# Substitutions in an antibody Fv against a Streptomyces MxaD family protein

Target, an MxaD family protein from Streptomyces: MHTLTRTTVVTADPDAVWRVIGKFGGLADWHPLLPPSVIEDGADPETPGAVQAFSVNGQVVIRERLLEKDNSRRMLRYTIHESAVPVSDYVSTLSVHPHEAGAEIRWAATYEAADALVPEIEKQFGDNIYATGLDALKERFALPA

Starting Fv, with heavy (HC) and light (LC) chains each numbered sequentially: VH: QVQLVQSGAEVKKPGSSVKVSCKASGGTLNPEAISWVRQAPGQGLEWMGWIFQLFLAKNYAQKFQGRVIITADESSNTAYMELNSLKSEDTAVYYCAKNQNEKTKKDGSFDHDALAIWGQGTMVTVSS VL: DIVLTQTPLSLPVSLGDQASISCRSSQSVLDSNGNTNLHWYLQKPGQSPKLLIYKVSNRYSGVPDRFSGSGSGTDFTLKISRVEAEDLGVYFCSQTGPNKPETFGAGTKLELK

The predicted pose of the binder on its target:
């Protein structure tokens, strides 16, 4: 079992942050690199079991399934349901926590993969997805209203 | 704007392999998919496959499954297409191409799959 | 696979003419977001293809407004309101419809009479 974690601290309060990031299927609304996803089968993105699909050139490359969403704890948890991605048992949590400077945003996952792939997963999922997204949120919440 | 610069023309014998490189300049390969398209002399365009490194994902056209290997090296900002077991029918110009990243625009859109940026092409000739 | 049928395959014109090129798909290229994933490219002699129109009717950056795209369902059209010498070459339609590999039409050669 491998783990992946990135965090950032922003000066906005936790509820303001959650209103931006707490929508399952809404990653592309704030993430600078992710393409838009589609919630499949008309499912309610607030309800566990909803699936978001990311496509490249018309072909679905990853399906993620919502496992849990708790707006009072400002947490959502999802898994990779079906993909060409070389990971298994991938479970990710995006959450917002109170912090003395405002809020802490945490994006963390556990997964299985061949040991030889772990460095590339850290680079792509850790740096290019998680850290890049969190850096964009830090910049977003630093701007004057 | 990103430019894609490909390796030079190659002459190959049947049964051999070719590896064509595609280097991005004026920007990075990430995050858009890098697609490979070929054009036989006097013929139309044929999609071969793509790599989307952000999701560690690849997709190959059925026709090339088992013969094509598409890779990317983020540190050298270069994608590669390797085609094995070459036949005379593989004589073609090979292009790399990528989608436009719309998220740097004010509307934040990443909303089309069209191939906006093309390499100059690499002629591969397969003959005895 | 989705077959794209272009007509005509050769279109002789005089400079200043209006030109119209048809592309018909063998099935829908509409995705679940409501986008119709049909695109147009121009390949001038000795050059790589260049994107003209994406998603039926959107002109790519730097494409003159004399180029327009239209269509719905499975029938699509590229129009050039006033052909200029720089517009000569081969026009391809392509599709990136949901869950199908990208395909291209056979091309339409726009050439002088």
């Amino acid at each position: 079992m491998h783990t992946l974690t990135r965090t950032t601290v922003v000066t906005a309060d936790p509820d303001a942050v959650w209103r931006v990031i707490g929508k399952f299927g809404g990653l592309a609304d704030w993430h600078p690199l992710l393409p838009p996803s589609v919630i499949e089968d008309g499912a309610d993105p607030e309800t566990p079991g909803a699936v978001q699909a990311f496509s490249v050139n018309g072909q679905v490359v990853i399906r993620e399934r919502l496992l849990e969403k708790d707006n009072s704890r400002r947490m959502l948890r999802y898994t990779i349901h079906e993909s060409a991605v070389p990971v298994s048992d991938y479970v990710s949590t995006l959450s917002v926590h109170p912090h003395e400077a405002g809020a802490e945003i945490r994006w963390a996952a556990t997964y299985e993969a061949a040991d030889a792939l772990v460095p590339e997963i850290e680079k792509q999922f850790g740096d290019n997805i998680y850290a890049t997204g969190l850096d964009a949120l830090k910049e977003r919440f630093a701007l004057p209203a | 704007q990103v430019q894609l610069v490909q390796s030079g023309a190659e002459v190959k014998k049947p049964g051999s392999s070719v590896k064509v490189s595609c280097k991005a300049s004026g920007g990075t390969l990430n995050p858009e998919a890098i697609s490979w398209v070929r054009q036989a002399p006097g013929q139309g365009l044929e999609w071969m496959g793509w790599i989307f490194q952000l999701f560690l994902a690849k997709n190959y056209a059925q026709k090339f499954q088992g013969r094509v290997i598409i890779t990317a090296d983020e540190s050298s900002n270069t994608a590669y297409m390797e085609l094995n077991s070459l036949k005379s029918e593989d004589t073609a110009v090979y292009y790399c191409a990528k989608n436009q990243n719309e998220k740097t625009k004010k509307d934040g859109s990443f909303d089309h799959d069209a191939l906006a940026i093309w390499g100059q092409g690499t002629m591969v000739t397969v003959s005895s | 696979d989705i077959v794209l049928t272009q007509t005509p395959l050769s279109l002789p014109v005089s400079l200043g003419d209006q030109a119209s090129i048809s592309c018909r798909s063998s099935q829908s290229v509409l995705d679940s977001n409501g986008n119709t994933n049909l695109h147009w490219y121009l390949q001038k002699p000795g050059q790589s293809p260049k994107l003209l129109i994406y998603k039926v009717s959107n002109r790519y950056s730097g494409v003159p407004d004399r180029f327009s795209g239209s269509g719905s369902g499975t029938d699509f059209t590229l129009k050039i309101s006033r052909v200029e010498a720089e517009d000569l070459g081969v026009y391809f339609c392509s599709q990136t419809g949901p869950n199908k590999p990208e395909t291209f039409g056979a091309g339409t050669k726009l050439e002088l009479k």

All structures and outcomes here were predicted by computation, and none was measured in an experiment.

## Variant 1

HC L56->F + LC P98->N had a positive predicted effect relative to the starting design. In CDR-H2, HC L56 had rested against target P86, E120, I121 and Q124. Phenylalanine kept these neighbours and reached target V85 and F125, while HC F55 also gained contact with F125. LC position 98 only grazed target G58 before and after, so the larger ring filling a partly hydrophobic patch was the likelier cause. Both substitutions were carried forward as the baseline.

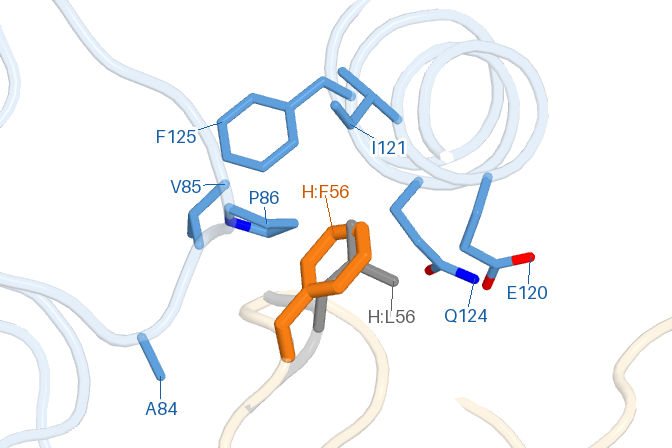
HC L56->F, with the old side chain gray, the new one orange, and target residues including V85, P86, I121 and F125 blue. Dashes in these pictures mark polar contacts in a single prediction; the text goes by what most predictions agree on, which may be fewer bonds.

## Variant 2

HC Q53->R + HC S109->L + LC K100->Y was inferior to the baseline by the score. HC R53 replaced a hydrogen bond to target E120 with a salt bridge, and HC L109 found target L33. However, LC position 100 lost its backbone hydrogen bond to target Q59, and LC T96 stopped leaning on target N57. A salt bridge must repay the cost of stripping water from its charges, so this one may have added little.

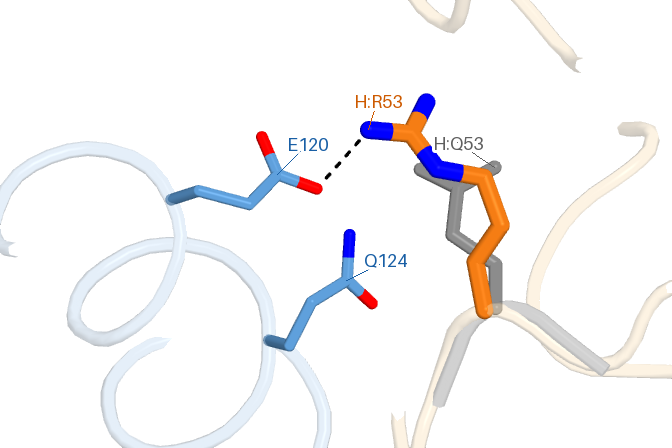
HC Q53->R beside target E120 and Q124.

## Variant 3

For HC F55->L + HC N99->D + HC D111->F, the predicted effect was positive, and all three entered the baseline. In CDR-H3, HC D111 had lacked a steady partner, whereas phenylalanine lay against target L34 and P35. The smaller HC L55 gave up those same residues, along with target F54, V61 and I129, but kept I62 and F125. HC position 99 made no lasting contact in either form.

Elsewhere, HC F52 reached target V61, HC S109 met target P32, and the HC K106 backbone bonded to target R140, although HC W50 left target N57. Handing the nonpolar L34 and P35 surface to CDR-H3 may have seated that loop better, but no substitution was tested alone.

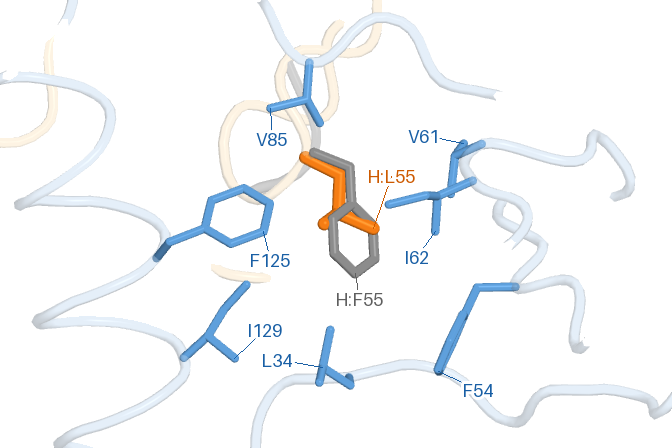
HC F55->L among target L34, F54, V61, I62, F125 and I129.

## Variant 4

HC P31->M + HC S109->E + LC N99->R had a strongly negative predicted effect against the new baseline. HC S109 had touched target P32 and hydrogen-bonded to the backbone of A28 and L34. Glutamate kept none of this, perhaps being too long and charged to sit so close. LC R99 lost the bond to the target V60 backbone, HC L54 left target L33, and HC K106 released target R140. HC M31 did add contact with target N128.

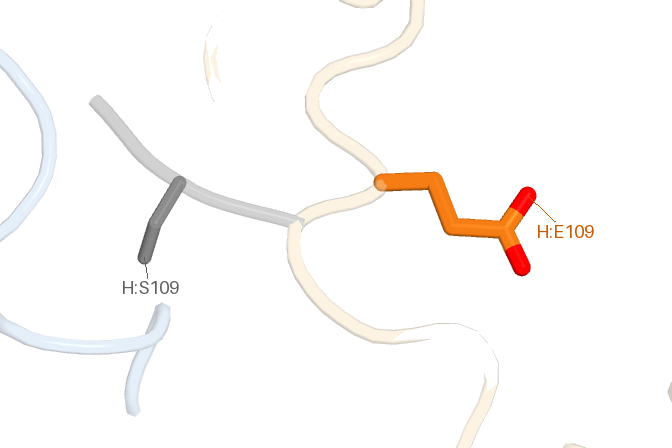
HC S109->E, with the old binder laid onto the new pose and no target residue near enough to draw.

## Variant 5

By the score, HC Q53->S + HC F111->R + LC N33->V was inferior. The short HC S53 lost the hydrogen bond to target E120. HC R111 kept target P35 but not L34, plausibly because a charged side chain covers nonpolar surface less well than a phenyl ring. LC position 33 moved from target V38 to P36. Bonds from HC S109 and HC D113 to the target backbone also disappeared.

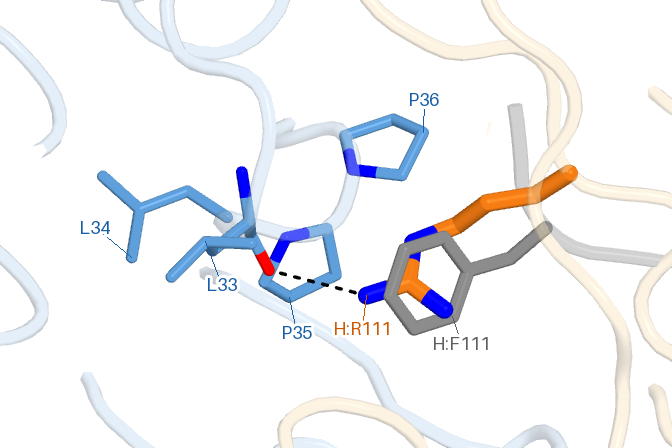
HC F111->R beside target L33, L34, P35 and P36.

## Variant 6

The predicted effect of HC P31->G + HC G108->Y + LC G97->K was negative. HC Y108 reached target P36 and LC K97 made a backbone hydrogen bond to target Q59, but HC G31 scarcely met target L33. The pose shifted: HC E74 traded its bond to target N128 for a salt bridge with K123, and CDR-H3 lost contacts with target P32 and R140. Removing a proline and replacing glycines may have changed the shapes these loops preferred.

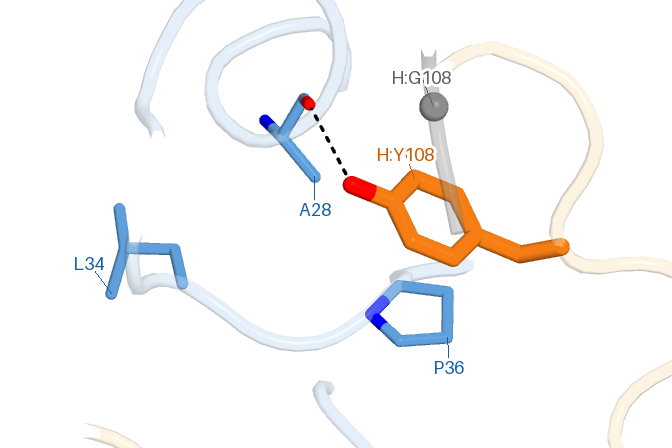
HC G108->Y near target A28, L34 and P36, with the old binder laid onto the new pose.

## Variant 7

HC L54->R + HC D113->N proved far inferior by the score. HC L54 had bridged target L33 and L34 in a loop and N128 and I129 in a helix, and arginine kept only the helix side. HC D113 had nestled against target N57 and bonded to its backbone, whereas asparagine merely brushed it. Either loss could have mattered: arginine brought charge to a largely nonpolar site, and asparagine replaced a charged hydrogen-bond acceptor with a neutral amide.

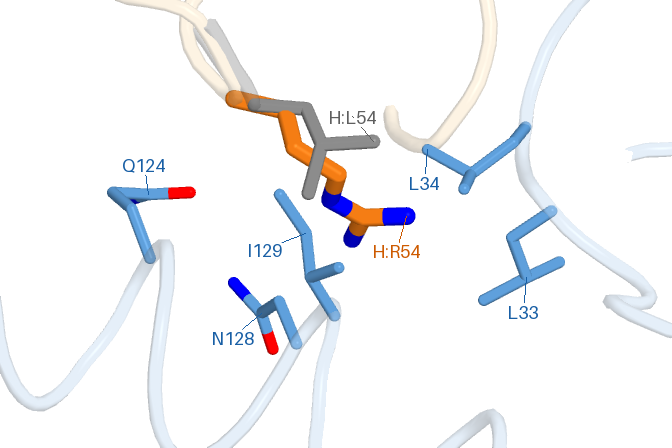
HC L54->R among target L33, L34, Q124, N128 and I129.

## Variant 8

With HC A33->E + HC L54->G + HC A57->R, the predicted effect was strongly negative. Lacking a side chain, HC G54 abandoned the bridge between loop and helix. HC R57 lost alanine's close fit against target V61, and nearby HC F56 came away from target I121 and F125. Although HC E33 gained target V56, the CDR-H2 tip appeared to have loosened.

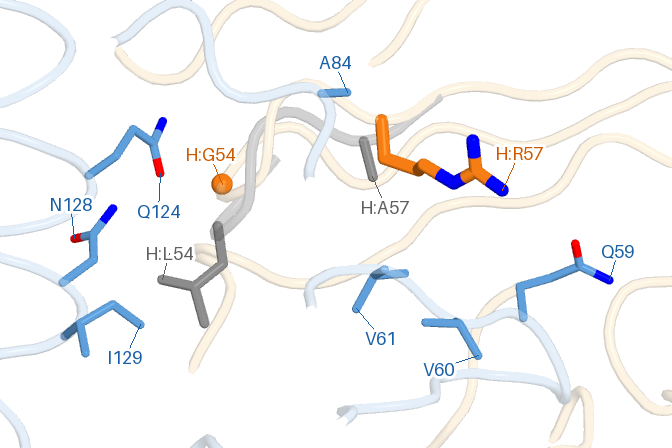
HC L54->G + HC A57->R with target residues including V60, V61, N128 and I129.

## Variant 9

HC P31->D + HC L54->G + LC S32->R was far inferior to the baseline by the score. LC R32 gained target V38 and V60 and a salt bridge with E40, and HC D31 still touched target L33. HC G54 again gave up leucine's contacts, while HC F52 left target V61 and HC L55 left target I62. The light-chain gains apparently could not offset poorer hydrophobic packing in CDR-H2.

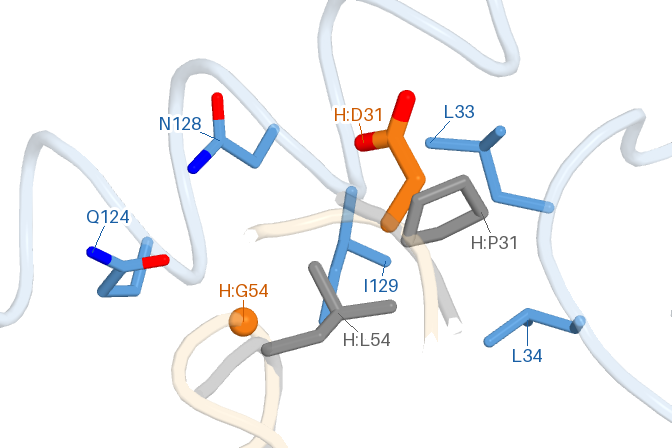
HC L54->G + HC P31->D near target L33, L34, Q124, N128 and I129.

## Variant 10

HC N101->V + LC S32->V had an essentially neutral predicted effect, and the baseline stayed. HC V101 could not keep asparagine's hydrogen bond to the target P32 backbone, while LC V32 settled against target V38. The loss and gain may have cancelled, or both may have been minor.

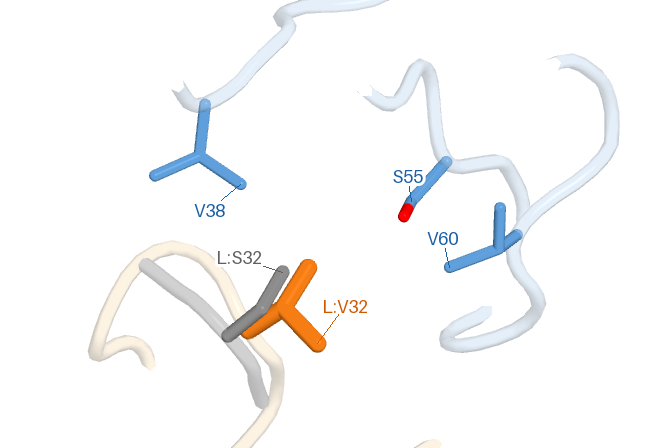
LC S32->V beside target V38, S55 and V60.

## Variant 11

HC N101->D + HC D107->V + HC D113->N came out inferior by the score. HC V107 gained target D29 and W30, but HC D101 lost the bond to target P32 and HC N113 lost the bond to target N57. HC K106 and HC S109 also shed contacts. The polar contacts of CDR-H3 may therefore depend on one another through the loop's shape.

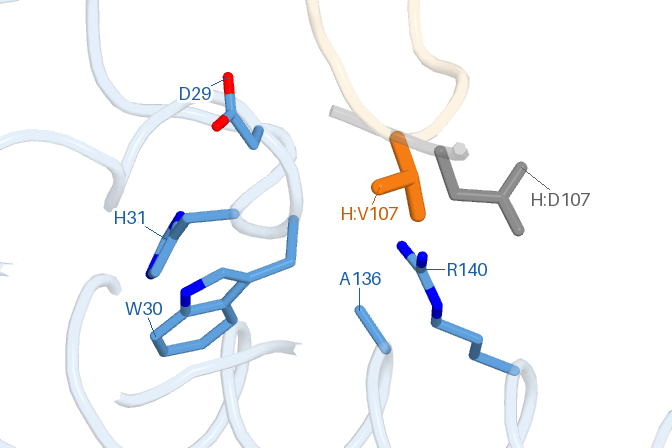
HC D107->V near target D29, W30, H31 and R140.

## Variant 12

The predicted effect of HC L54->G + LC T96->S + LC N99->G was strongly negative. HC G54 only skimmed the target helix. In CDR-L3, LC S96 bonded to the target N57 backbone, but the backbone pairing with target G58 and the bond to V60 were gone. Every variant lacking HC L54 fared much worse, which suggested an important role, though other substitutions always accompanied its loss.

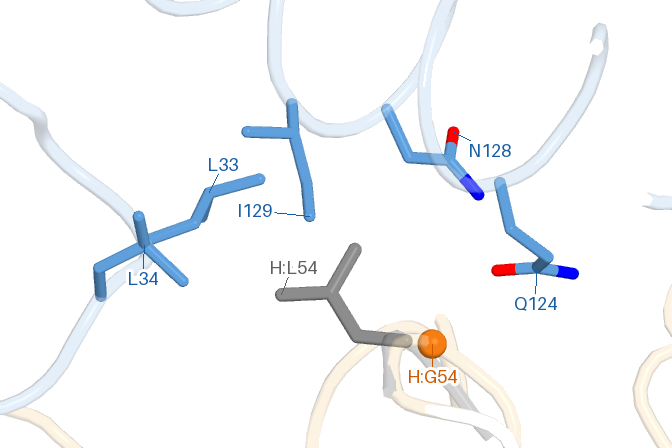
HC L54->G with target L33, L34, Q124, N128 and I129.

## Variant 13

By the score, HC P31->V + HC D107->Y + HC A114->L was far inferior. HC V31 kept target L33, and HC Y107 and HC L114 found no steady partners where their predecessors had made only glancing contact. HC F52 lost target V61, HC L55 swapped target I62 for V61, and HC K106 released target R140, while HC W50 gained target V56 and N57. These mixed changes did not readily explain so large a drop.

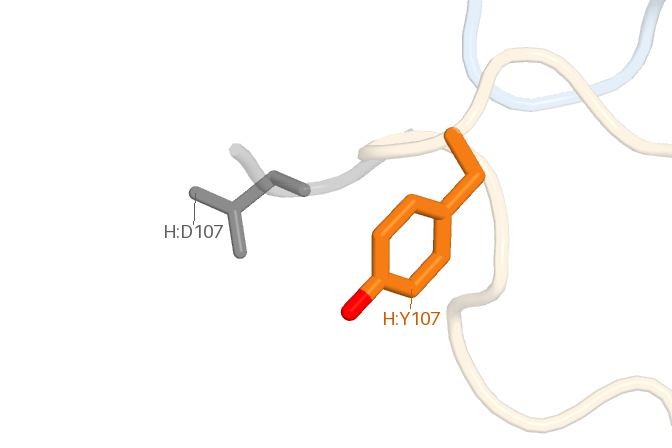
HC D107->Y, with the old binder overlaid on the new pose and no target residue within drawing range.

## Variant 14

HC N30->Y + LC G97->A was about level with the baseline by the score and was not kept. HC Y30 lay more closely against target N128, and LC A97 stayed at the fringe of target G58 and Q59. HC W50 gained target N57 and HC L55 gained target V61, possibly balanced by LC T96 losing its backbone bond to G58.

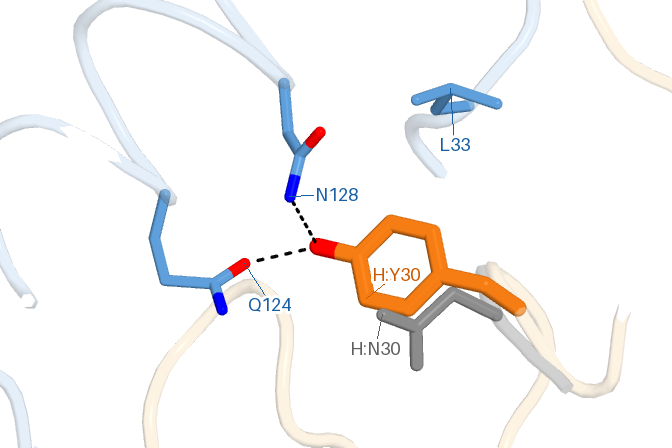
HC N30->Y beside target L33, Q124 and N128.

## Variant 15

HC F52->W + HC D113->P had a strongly negative predicted effect. HC W52 kept target V56 but exchanged V61 for P35. HC P113 lost target N57 entirely, and other CDR-H3 contacts with target P32, L34 and R140 fell away. Proline lacks aspartate's carboxylate and restricts the backbone, so it may have distorted the loop, although the bulkier tryptophan could have contributed.

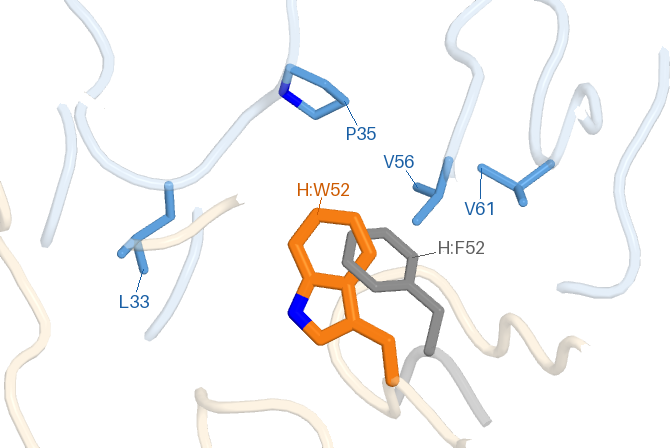
HC F52->W among target L33, P35, V56 and V61.

## What the predictions favor

The best design was variant 3, far superior to the start by the score, carrying HC F55->L + HC L56->F + HC N99->D + HC D111->F + LC P98->N.

Its sequence: VH: QVQLVQSGAEVKKPGSSVKVSCKASGGTLNPEAISWVRQAPGQGLEWMGWIFQLLFAKNYAQKFQGRVIITADESSNTAYMELNSLKSEDTAVYYCAKDQNEKTKKDGSFFHDALAIWGQGTMVTVSS VL: DIVLTQTPLSLPVSLGDQASISCRSSQSVLDSNGNTNLHWYLQKPGQSPKLLIYKVSNRYSGVPDRFSGSGSGTDFTLKISRVEAEDLGVYFCSQTGNNKPETFGAGTKLELK

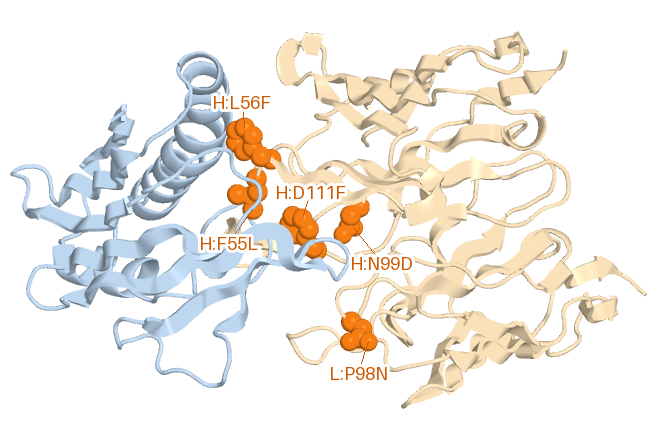
The final complex, with the target pale blue, the binder pale orange, and side chains that differ from the start as orange spheres.

Because substitutions came in groups, the role of each position remained an inference. The predictions favored a hydrophobic CDR-H2 tip: HC L54 between target L33, L34 and I129, HC L55 against target I62 and F125, and aromatic HC F56 reaching target V85, I121 and F125. HC F111 covered target L34 and P35 from CDR-H3.

Around these, the favored polar residues were HC Q53 at target E120, small HC S109 along the backbone of target A28 and L34, HC D113 at target N57, and LC T96 and LC N99 at target G58.

The predictions argued against glycine or arginine at HC 54, charge at HC 111, larger side chains at HC 109, and replacing HC P31 or HC D113. New salt bridges or peripheral contacts brought no predicted benefit in variants that disturbed this hydrophobic patch or its surrounding hydrogen bonds.